# Side-chain replacements in a minibinder against a MarR family regulator

A phenylalanine in a loop was the most distinctive residue of the site studied on the target, a MarR family winged helix-turn-helix transcriptional regulator from Raoultibacter. Beside it ran a helix bearing both hydrophobic and polar side chains. All structures and binding outcomes described here were computed, and none came from an assay.

Target sequence: MQYVPTDSTQRQLLRSLSYFSVRLKYVERKSFFGLSGRQVLLLASLCSFDEPPSLGELSEANGASHQNIKQILLKLEKAGYVTIRPDEHDNRALLVEPTDMGRNLAVLYNEKIDEVINHLFENISEKDAATCVAVVEKLREGLKELL

Starting 63-residue minibinder: MEITKEELVELFEKAGNDKKKLKEAGLKVLSFPNGAEVIKEALKDSKGSKDKAAKNFLESVLK

A model of the two together, with the target as the first chain:
């Protein structure tokens, strides 16, 4: 009898997350009013804040470096979707605010994404989704230690 | 200052079938405070659209 390796649950999970992430990005990467997926995702993240966030707050919320986030924001500002302003309490810090154009685009994008989410979660309980979030967060922290 | 559905239709009718002009019309609508709401309203009433090219452009961007 030849031994055929079976995937552990851990390996199955990691492969499934990778596969899903790649395929989800394909759905998200389509041009949306001329913006790339990264640009529109950052714009939607920005619009979810109750108050104008700092560059640092956006960086943390999106899991990306200050430099990476700033590069995307400069392109969004040039295109008219955001404004970037010095923080009056710390002139080394930058605050980011969406324009009307940015807010409108984020609303339309969120409507599109809500349809995708409703489809994907049709047969998934809120409890199971919350468990998945907790597990993935632990995996992310563990991975951060290896980088 | 808000934009009406009729004004949205007029902008897209002026753009005709030119993809660049249609994109510019869409961006113009987005600059109004209610831009997203007017676009959603226009797509719901697809049978009321007078410009097939404008409808096709909006659908390709939003769906």
């Amino acid at each position: 009898m030849q031994y055929v390796p079976t995937d552990s649950t851990q390996r199955q999970l990691l492969r499934s997350l990778s596969y899903f992430s790649v395929r989800l990005k394909y759905v998200e990467r389509k041009s949306f009013f001329g913006l790339s997926g990264r640009q529109v995702l950052l714009l939607a993240s920005l619009c979810s804040f109750d108050e104008p966030p700092s560059l640092g707050e956006l960086s943390e919320a999106n899991g990306a470096s200050h430099q990476n986030i700033k590069q995307i924001l400069l392109k969004l500002e040039k295109a008219g979707y955001v404004t970037i302003r010095p923080d009056e309490h710390d002139n080394r810090a930058l605050l980011v605010e969406p324009t009307d154009m940015g807010r409108n685009l984020a609303v339309l994008y969120n409507e599109k994404i809500d349809e995708v989410i409703n489809h994907l979660f049709e047969n998934i309980s809120e409890k199971d989704a919350a468990t998945c979030v907790a597990v993935v967060e632990k995996l992310r922290e563990g991975l951060k230690e290896l980088l | 200052m808000e934009i009406t559905k009729e004004e949205l239709v007029e902008l897209f009718e002026k753009a005709g079938n030119d993809k660049k002009k249609l994109k510019e019309a869409g961006l113009k609508v987005l600059s109004f405070p209610n831009g997203a709401e007017v676009i959603k309203e226009a797509l719901k009433d697809s049978k009321g659209s007078k410009d097939k090219a404008a409808k096709n452009f909006l659908e390709s961007v939003l769906k």

Initially, binder Leu30, Val61 and Leu62 gathered around that phenylalanine, target Phe33. Binder Ala36, Ile39 and Lys40 lay along the target helix, whose Asn104 hydrogen-bonded to the binder backbone. Each step modified the running best, and its replacements were carried forward only if predicted binding improved.

## 1. Glycine 26 to alanine

Predicted affinity fell sharply for the glycine 26 to alanine variant. The glycine, in binder helix 2, had only grazed target Phe33, yet the variant could not be placed reliably on the target. There may have been no room for even a methyl group.

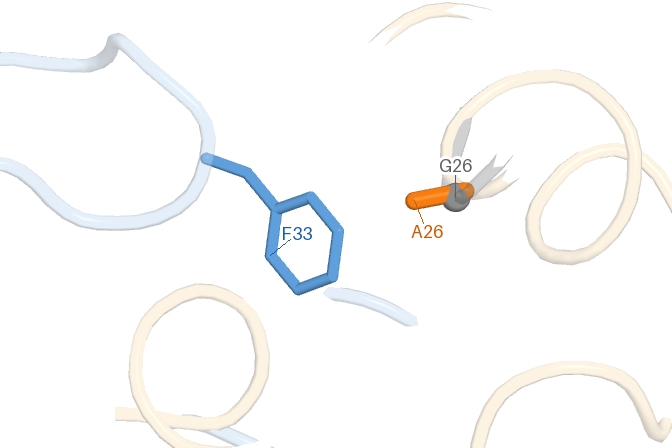
Glycine 26 (gray) to alanine (orange), overlaid on the earlier pose beside target Phe33 (blue). In every panel, a dashed line is a polar contact in that particular model; some don't hold up in repeat predictions, and the text doesn't count them.

## 2. Alanine 36 to histidine

Alanine 36 to histidine was read as a probable loss in predicted affinity. In helix 3, alanine had nestled against target Asn104, Val107 and Leu108, with its backbone hydrogen-bonded to Asn104. No dependable binding arrangement emerged with histidine, suggesting that its ring was too bulky for this close approach.

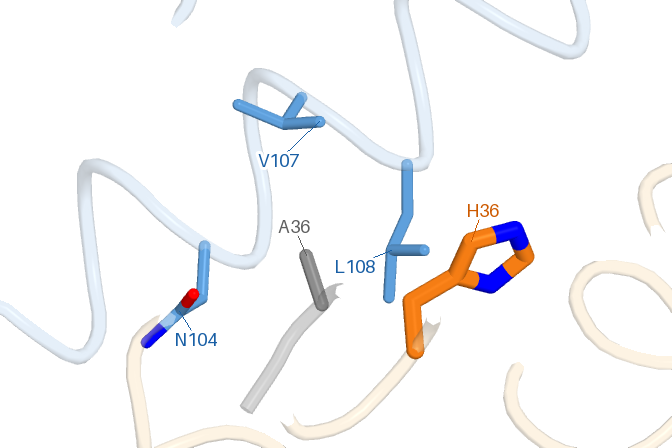
Alanine 36 to histidine, overlaid on the earlier pose with target Asn104, Val107 and Leu108.

## 3. Lysine 63 to asparagine

Lysine 63 to asparagine yielded a tighter predicted binder, which became the running best. Either terminal residue merely brushed target Lys112, but new backbone hydrogen bonds joined binder Leu30 to target Met101 and binder Val61 to target Phe33. Removing a positive charge near Lys112 may have eased repulsion.

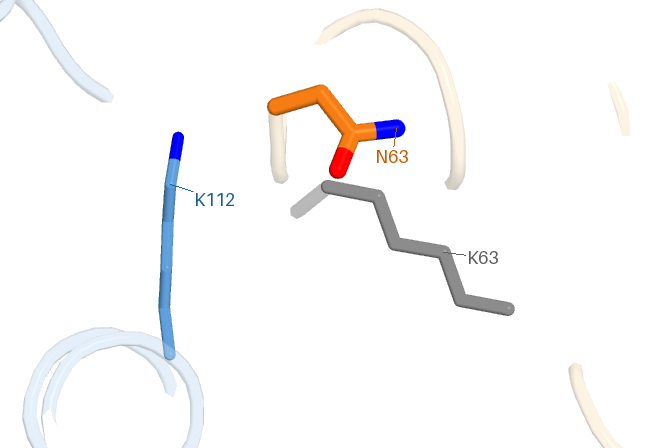
Lysine 63 to asparagine, near target Lys112.

## 4. Positions 26, 27, 36 and 40

Modelled binding was examined for glycine 26 to alanine, leucine 27 to glutamine, alanine 36 to valine and lysine 40 to leucine together, and the result was a large loss. Binder Leu27 had rested on target Phe33, and Lys40 had formed a salt bridge with target Glu111. The variant gave no credible complex, a failure that alanine at 26 had already produced alone, so the other replacements could not be judged.

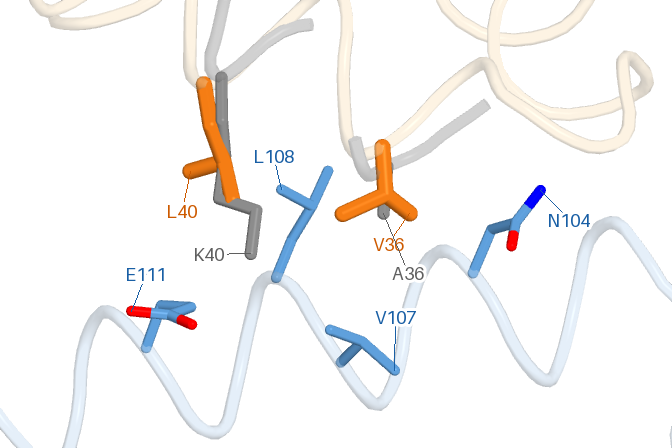
Alanine 36 to valine and lysine 40 to leucine, with target Asn104, Val107, Leu108 and Glu111.

## 5. Valine 61 to glutamine

With valine 61 changed to glutamine, the design was predicted to bind more readily and was carried forward. Both residues, in helix 4, lay against target Phe33 and shared a backbone hydrogen bond with it. The contacts therefore did not explain the gain.

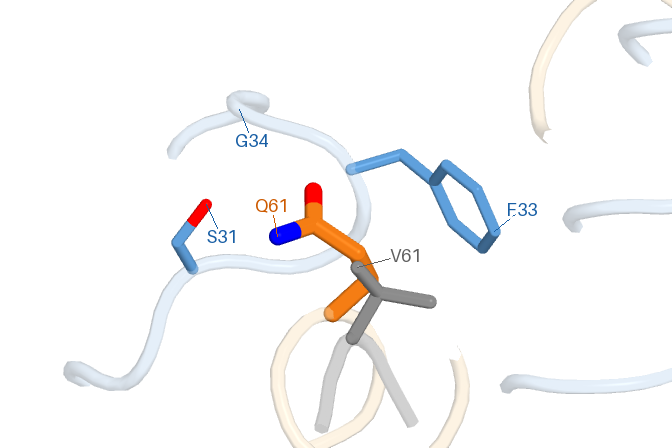
Valine 61 to glutamine, beside target Ser31, Phe33 and Gly34.

## 6. Lysine 23 to methionine

On changing lysine 23 to methionine, computed binding held steady. The lysine in helix 2 had skimmed target Phe33 and Gly34, whereas methionine settled against Phe33. Although methionine suits aromatic neighbours, the closer contact brought no clear benefit, and lysine stayed.

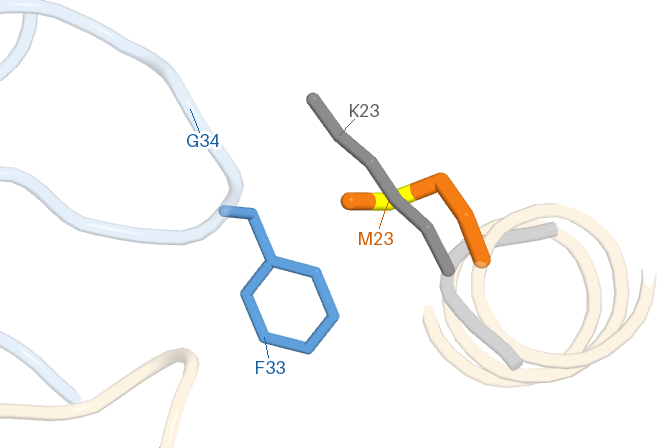
Lysine 23 to methionine, near target Phe33 and Gly34.

## 7. Positions 23, 27, 30 and 37

Predicted affinity dropped steeply for the variant combining lysine 23 to arginine, leucine 27 to lysine, leucine 30 to phenylalanine and glutamate 37 to asparagine. Binder Arg23 and Asn37 made no lasting target contact, while Lys27 met target Met101 as leucine had. Binder Phe30 additionally reached target Leu105 and Leu108, but Gln61 lost its backbone bond to target Phe33. The larger ring may have disturbed the fit, although its effect was not isolated.

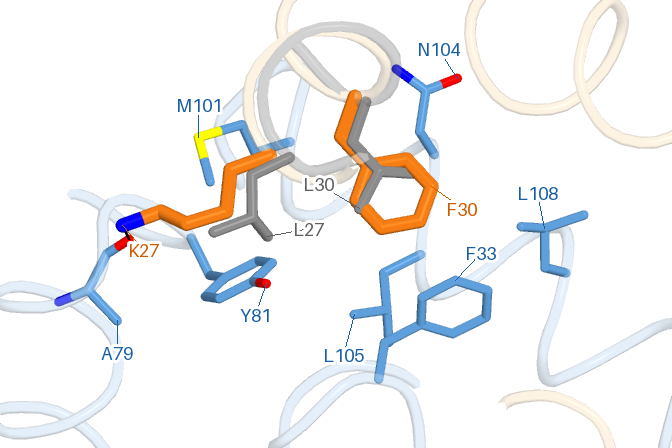
Leucine 30 to phenylalanine and leucine 27 to lysine, among target Phe33, Tyr81, Met101, Leu105 and Leu108.

## 8. Positions 23, 27, 44 and 62

Together, lysine 23 to methionine, leucine 27 to lysine, lysine 44 to arginine and leucine 62 to methionine were read as a probable gain in predicted affinity, and all were kept. Binder Met23 leaned on target Phe33, Lys27 reached target Tyr81 as well as Met101, and Arg44 stayed off the interface. Binder Met62 retained target Phe32 and Phe33 but gave up Leu108. Elsewhere, binder Leu58 gained contact with target Phe33, and Leu30 with target Leu105. Flexible hydrophobic chains plausibly enclosed Phe33 better, but no single replacement could be credited.

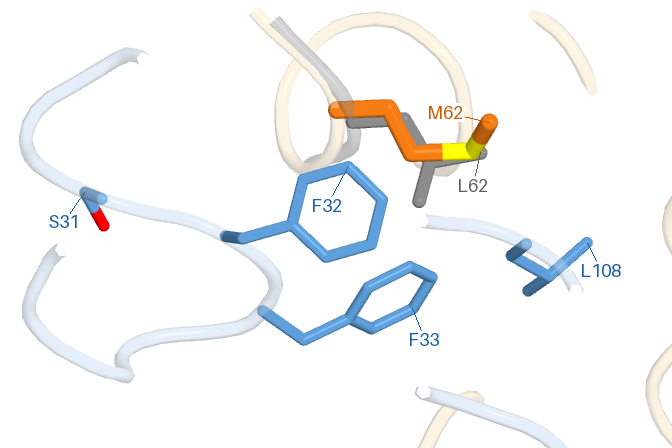
Leucine 62 to methionine, with target Ser31, Phe32, Phe33 and Leu108.

## 9. Lysine 40 to tyrosine

When binding was modelled for lysine 40 to tyrosine, the result was a loss relative to the running best. Tyrosine still lay against target Leu108 and Glu111 but could not form the salt bridge to Glu111. Either the missing charge or the rigid ring might have been responsible.

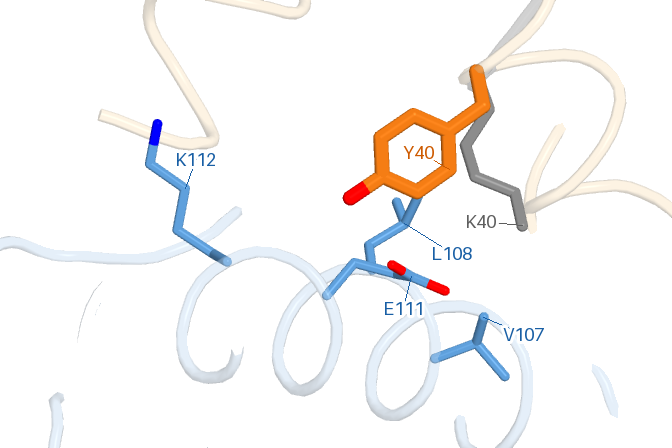
Lysine 40 to tyrosine, with target Val107, Leu108, Glu111 and Lys112.

## 10. Lysine 40 to leucine

With lysine 40 changed to leucine, the design was expected to bind as before, so lysine remained. Leucine also touched target Leu108 and Glu111 without a salt bridge. The charge thus seemed dispensable, pointing to size or shape as the problem with tyrosine.

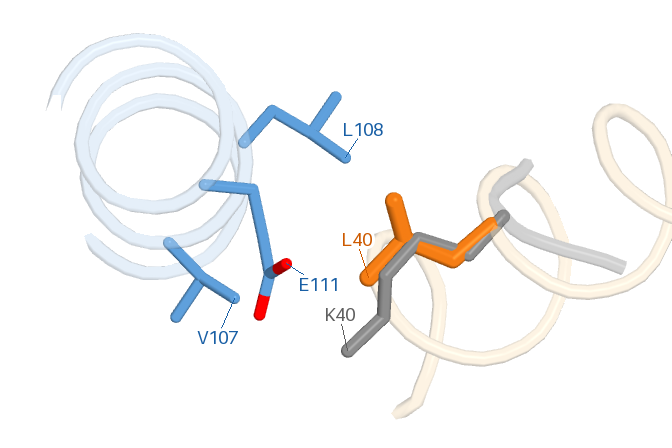
Lysine 40 to leucine, with target Val107, Leu108 and Glu111.

## 11. Serine 46 to alanine

Serine 46 to alanine left computed binding level with the running best and was not adopted. Neither residue engaged the target consistently from this binder loop.

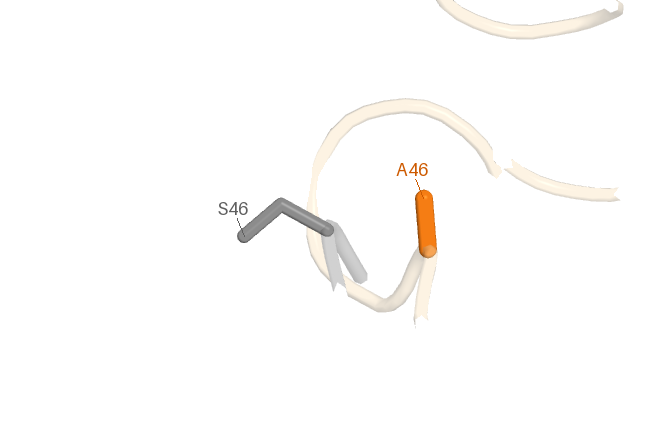
Serine 46 to alanine, with no target residue close enough to draw.

## 12. Phenylalanine 32 to tyrosine

Predicted affinity stayed the same for binder phenylalanine 32 to tyrosine, and phenylalanine was retained. Both loop residues hydrogen-bonded to target Asn104 through the backbone, which probably made the added hydroxyl irrelevant.

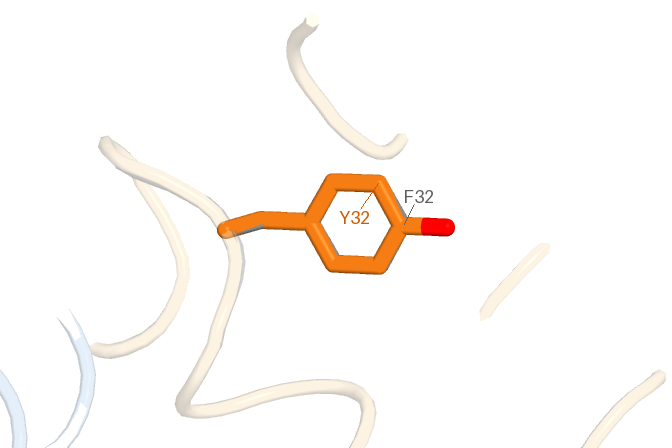
Binder phenylalanine 32 to tyrosine, with no target residue within drawing range.

## 13. Asparagine 63 to phenylalanine

Asparagine 63 to phenylalanine probably made no real difference to predicted affinity and was set aside. Asparagine had lightly touched target Ser31 and Lys112, whereas the ring lay against target Lys30, Phe32, Tyr109 and Lys112. The wider contact did not account for the unchanged outcome, though packing at a mobile chain end may be worth little.

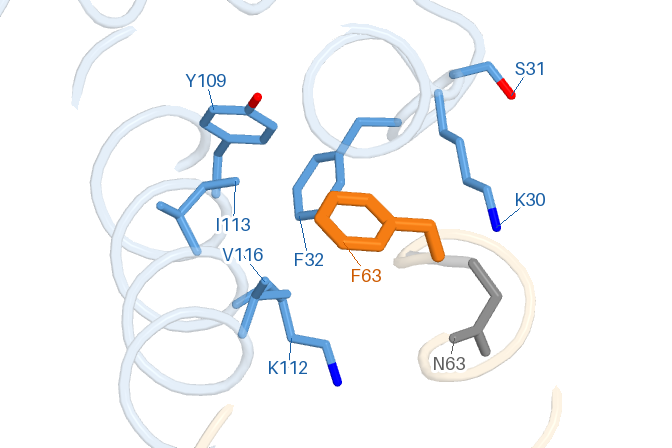
Asparagine 63 to phenylalanine, among target Lys30, Phe32, Tyr109 and Lys112.

## 14. Leucine 30 to isoleucine

Leucine 30 to isoleucine yielded a looser predicted binder. Isoleucine kept the same target partners, Phe33, Met101, Asn104 and Leu105. However, binder Met62 lost contact with Phe33, and Gln61 bonded to the Phe33 backbone through its side chain instead of its main chain. Branching nearer the backbone may have shifted the packing around the ring.

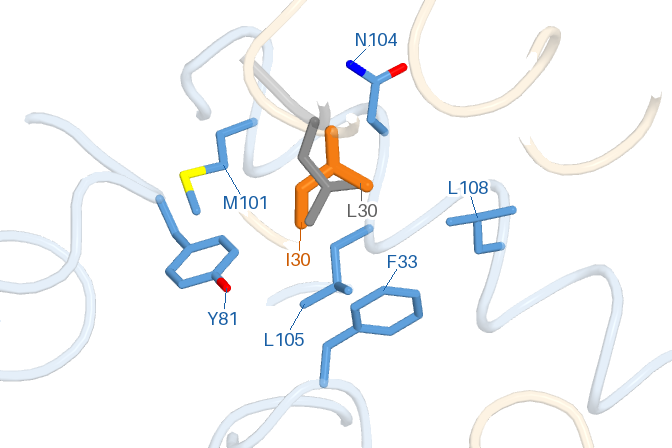
Leucine 30 to isoleucine, among target Phe33, Met101, Asn104 and Leu105.

## 15. Positions 23, 40, 62 and 63

Modelled binding was examined for methionine 23 to lysine, lysine 40 to arginine, methionine 62 to phenylalanine and asparagine 63 to leucine, and the result was a heavy loss. Binder position 23 withdrew from target Phe33, and Arg40 kept the salt bridge but left target Leu108. Binder Phe62 added target Leu108 and Lys112, while Leu63 grazed target Glu115. The backbone bond between binder Gln61 and target Phe33 again disappeared, perhaps through crowding, although the cause could not be assigned to one replacement.

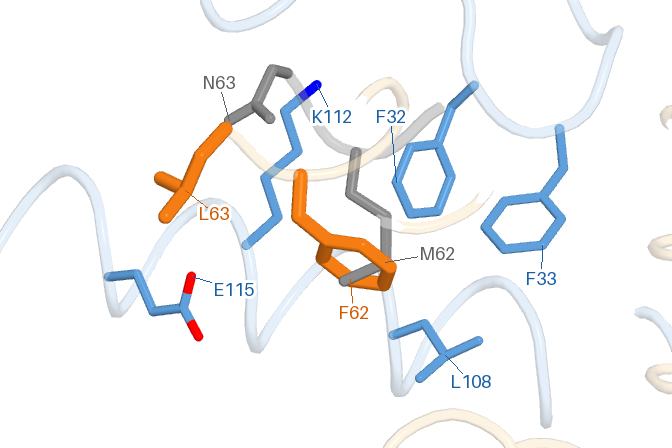
Methionine 62 to phenylalanine and asparagine 63 to leucine, with the old binder overlaid on the new pose near target Phe32, Phe33, Leu108, Lys112 and Glu115.

## 16. Lysine 5 to arginine

With lysine 5 changed to arginine, the design was predicted to bind as before, and the running best stood. This helix 1 position kept its charge and had no persistent target contact in either form.

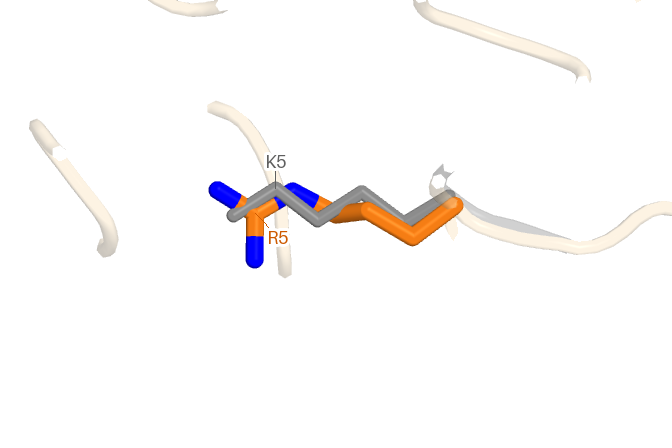
Lysine 5 to arginine, with no target residue near enough to show.

## 17. Positions 31, 36, 37 and 40

On combining serine 31 to phenylalanine, alanine 36 to threonine, glutamate 37 to valine and lysine 40 to tyrosine, computed binding deteriorated greatly. Binder Ser31 had only brushed target Asp100 and Met101, and Glu37 had lacked a stable target partner. No trustworthy complex was obtained. Enlarging the closely packed Ala36 and introducing Tyr40 were plausible contributors, given steps 2 and 9.

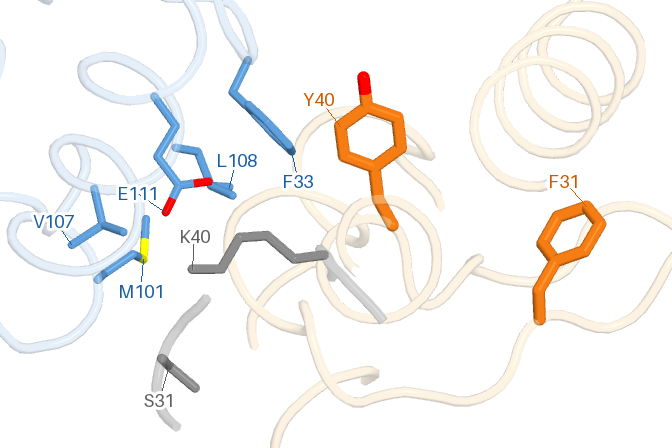
Lysine 40 to tyrosine and serine 31 to phenylalanine, overlaid on the earlier pose with target Phe33, Met101, Val107, Leu108 and Glu111.

## The resulting design and the preferences of the site

The best design arose at step 8 and was predicted to bind far better than the start, with a confidently modelled interface. It carried Met23, Lys27, Arg44, Gln61, Met62 and Asn63.

Final sequence: MEITKEELVELFEKAGNDKKKLMEAGKKVLSFPNGAEVIKEALRDSKGSKDKAAKNFLESQMN

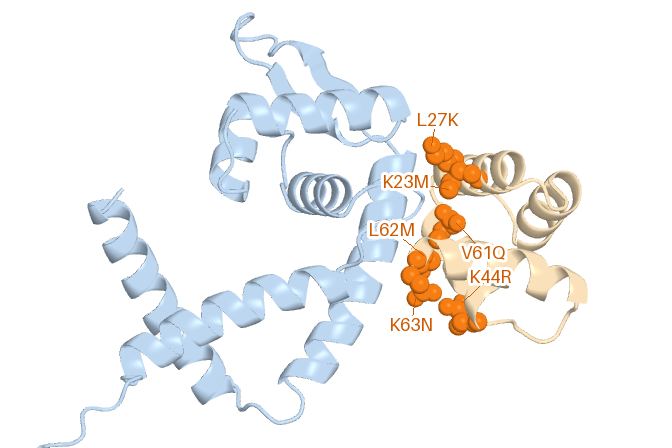
The final complex, with the target pale blue, the binder pale orange and side chains that differ from the start as orange spheres.

The predictions favored surrounding target Phe33 with non-aromatic side chains, namely binder Met23, Leu30, Leu58, Gln61 and Met62. Leucine was preferred to isoleucine at 30, and glutamine to valine at 61. Phenylalanine at 30 or 62 appeared only in much poorer combinations, and several losses coincided with breaking the backbone bond from Gln61 to target Phe33.

Along the target helix, the favored design presented the backbone of binder residues 30, 32 and 36 to target Asn104, and Ile39 to target Leu108, while Lys27 lay against target Met101 and nearby Tyr81. The predictions supported keeping glycine at 26 and alanine at 36, choosing lysine or leucine over tyrosine at 40, and ending with an uncharged side chain at 63. Above all, they argued against added bulk where the two proteins already lay close.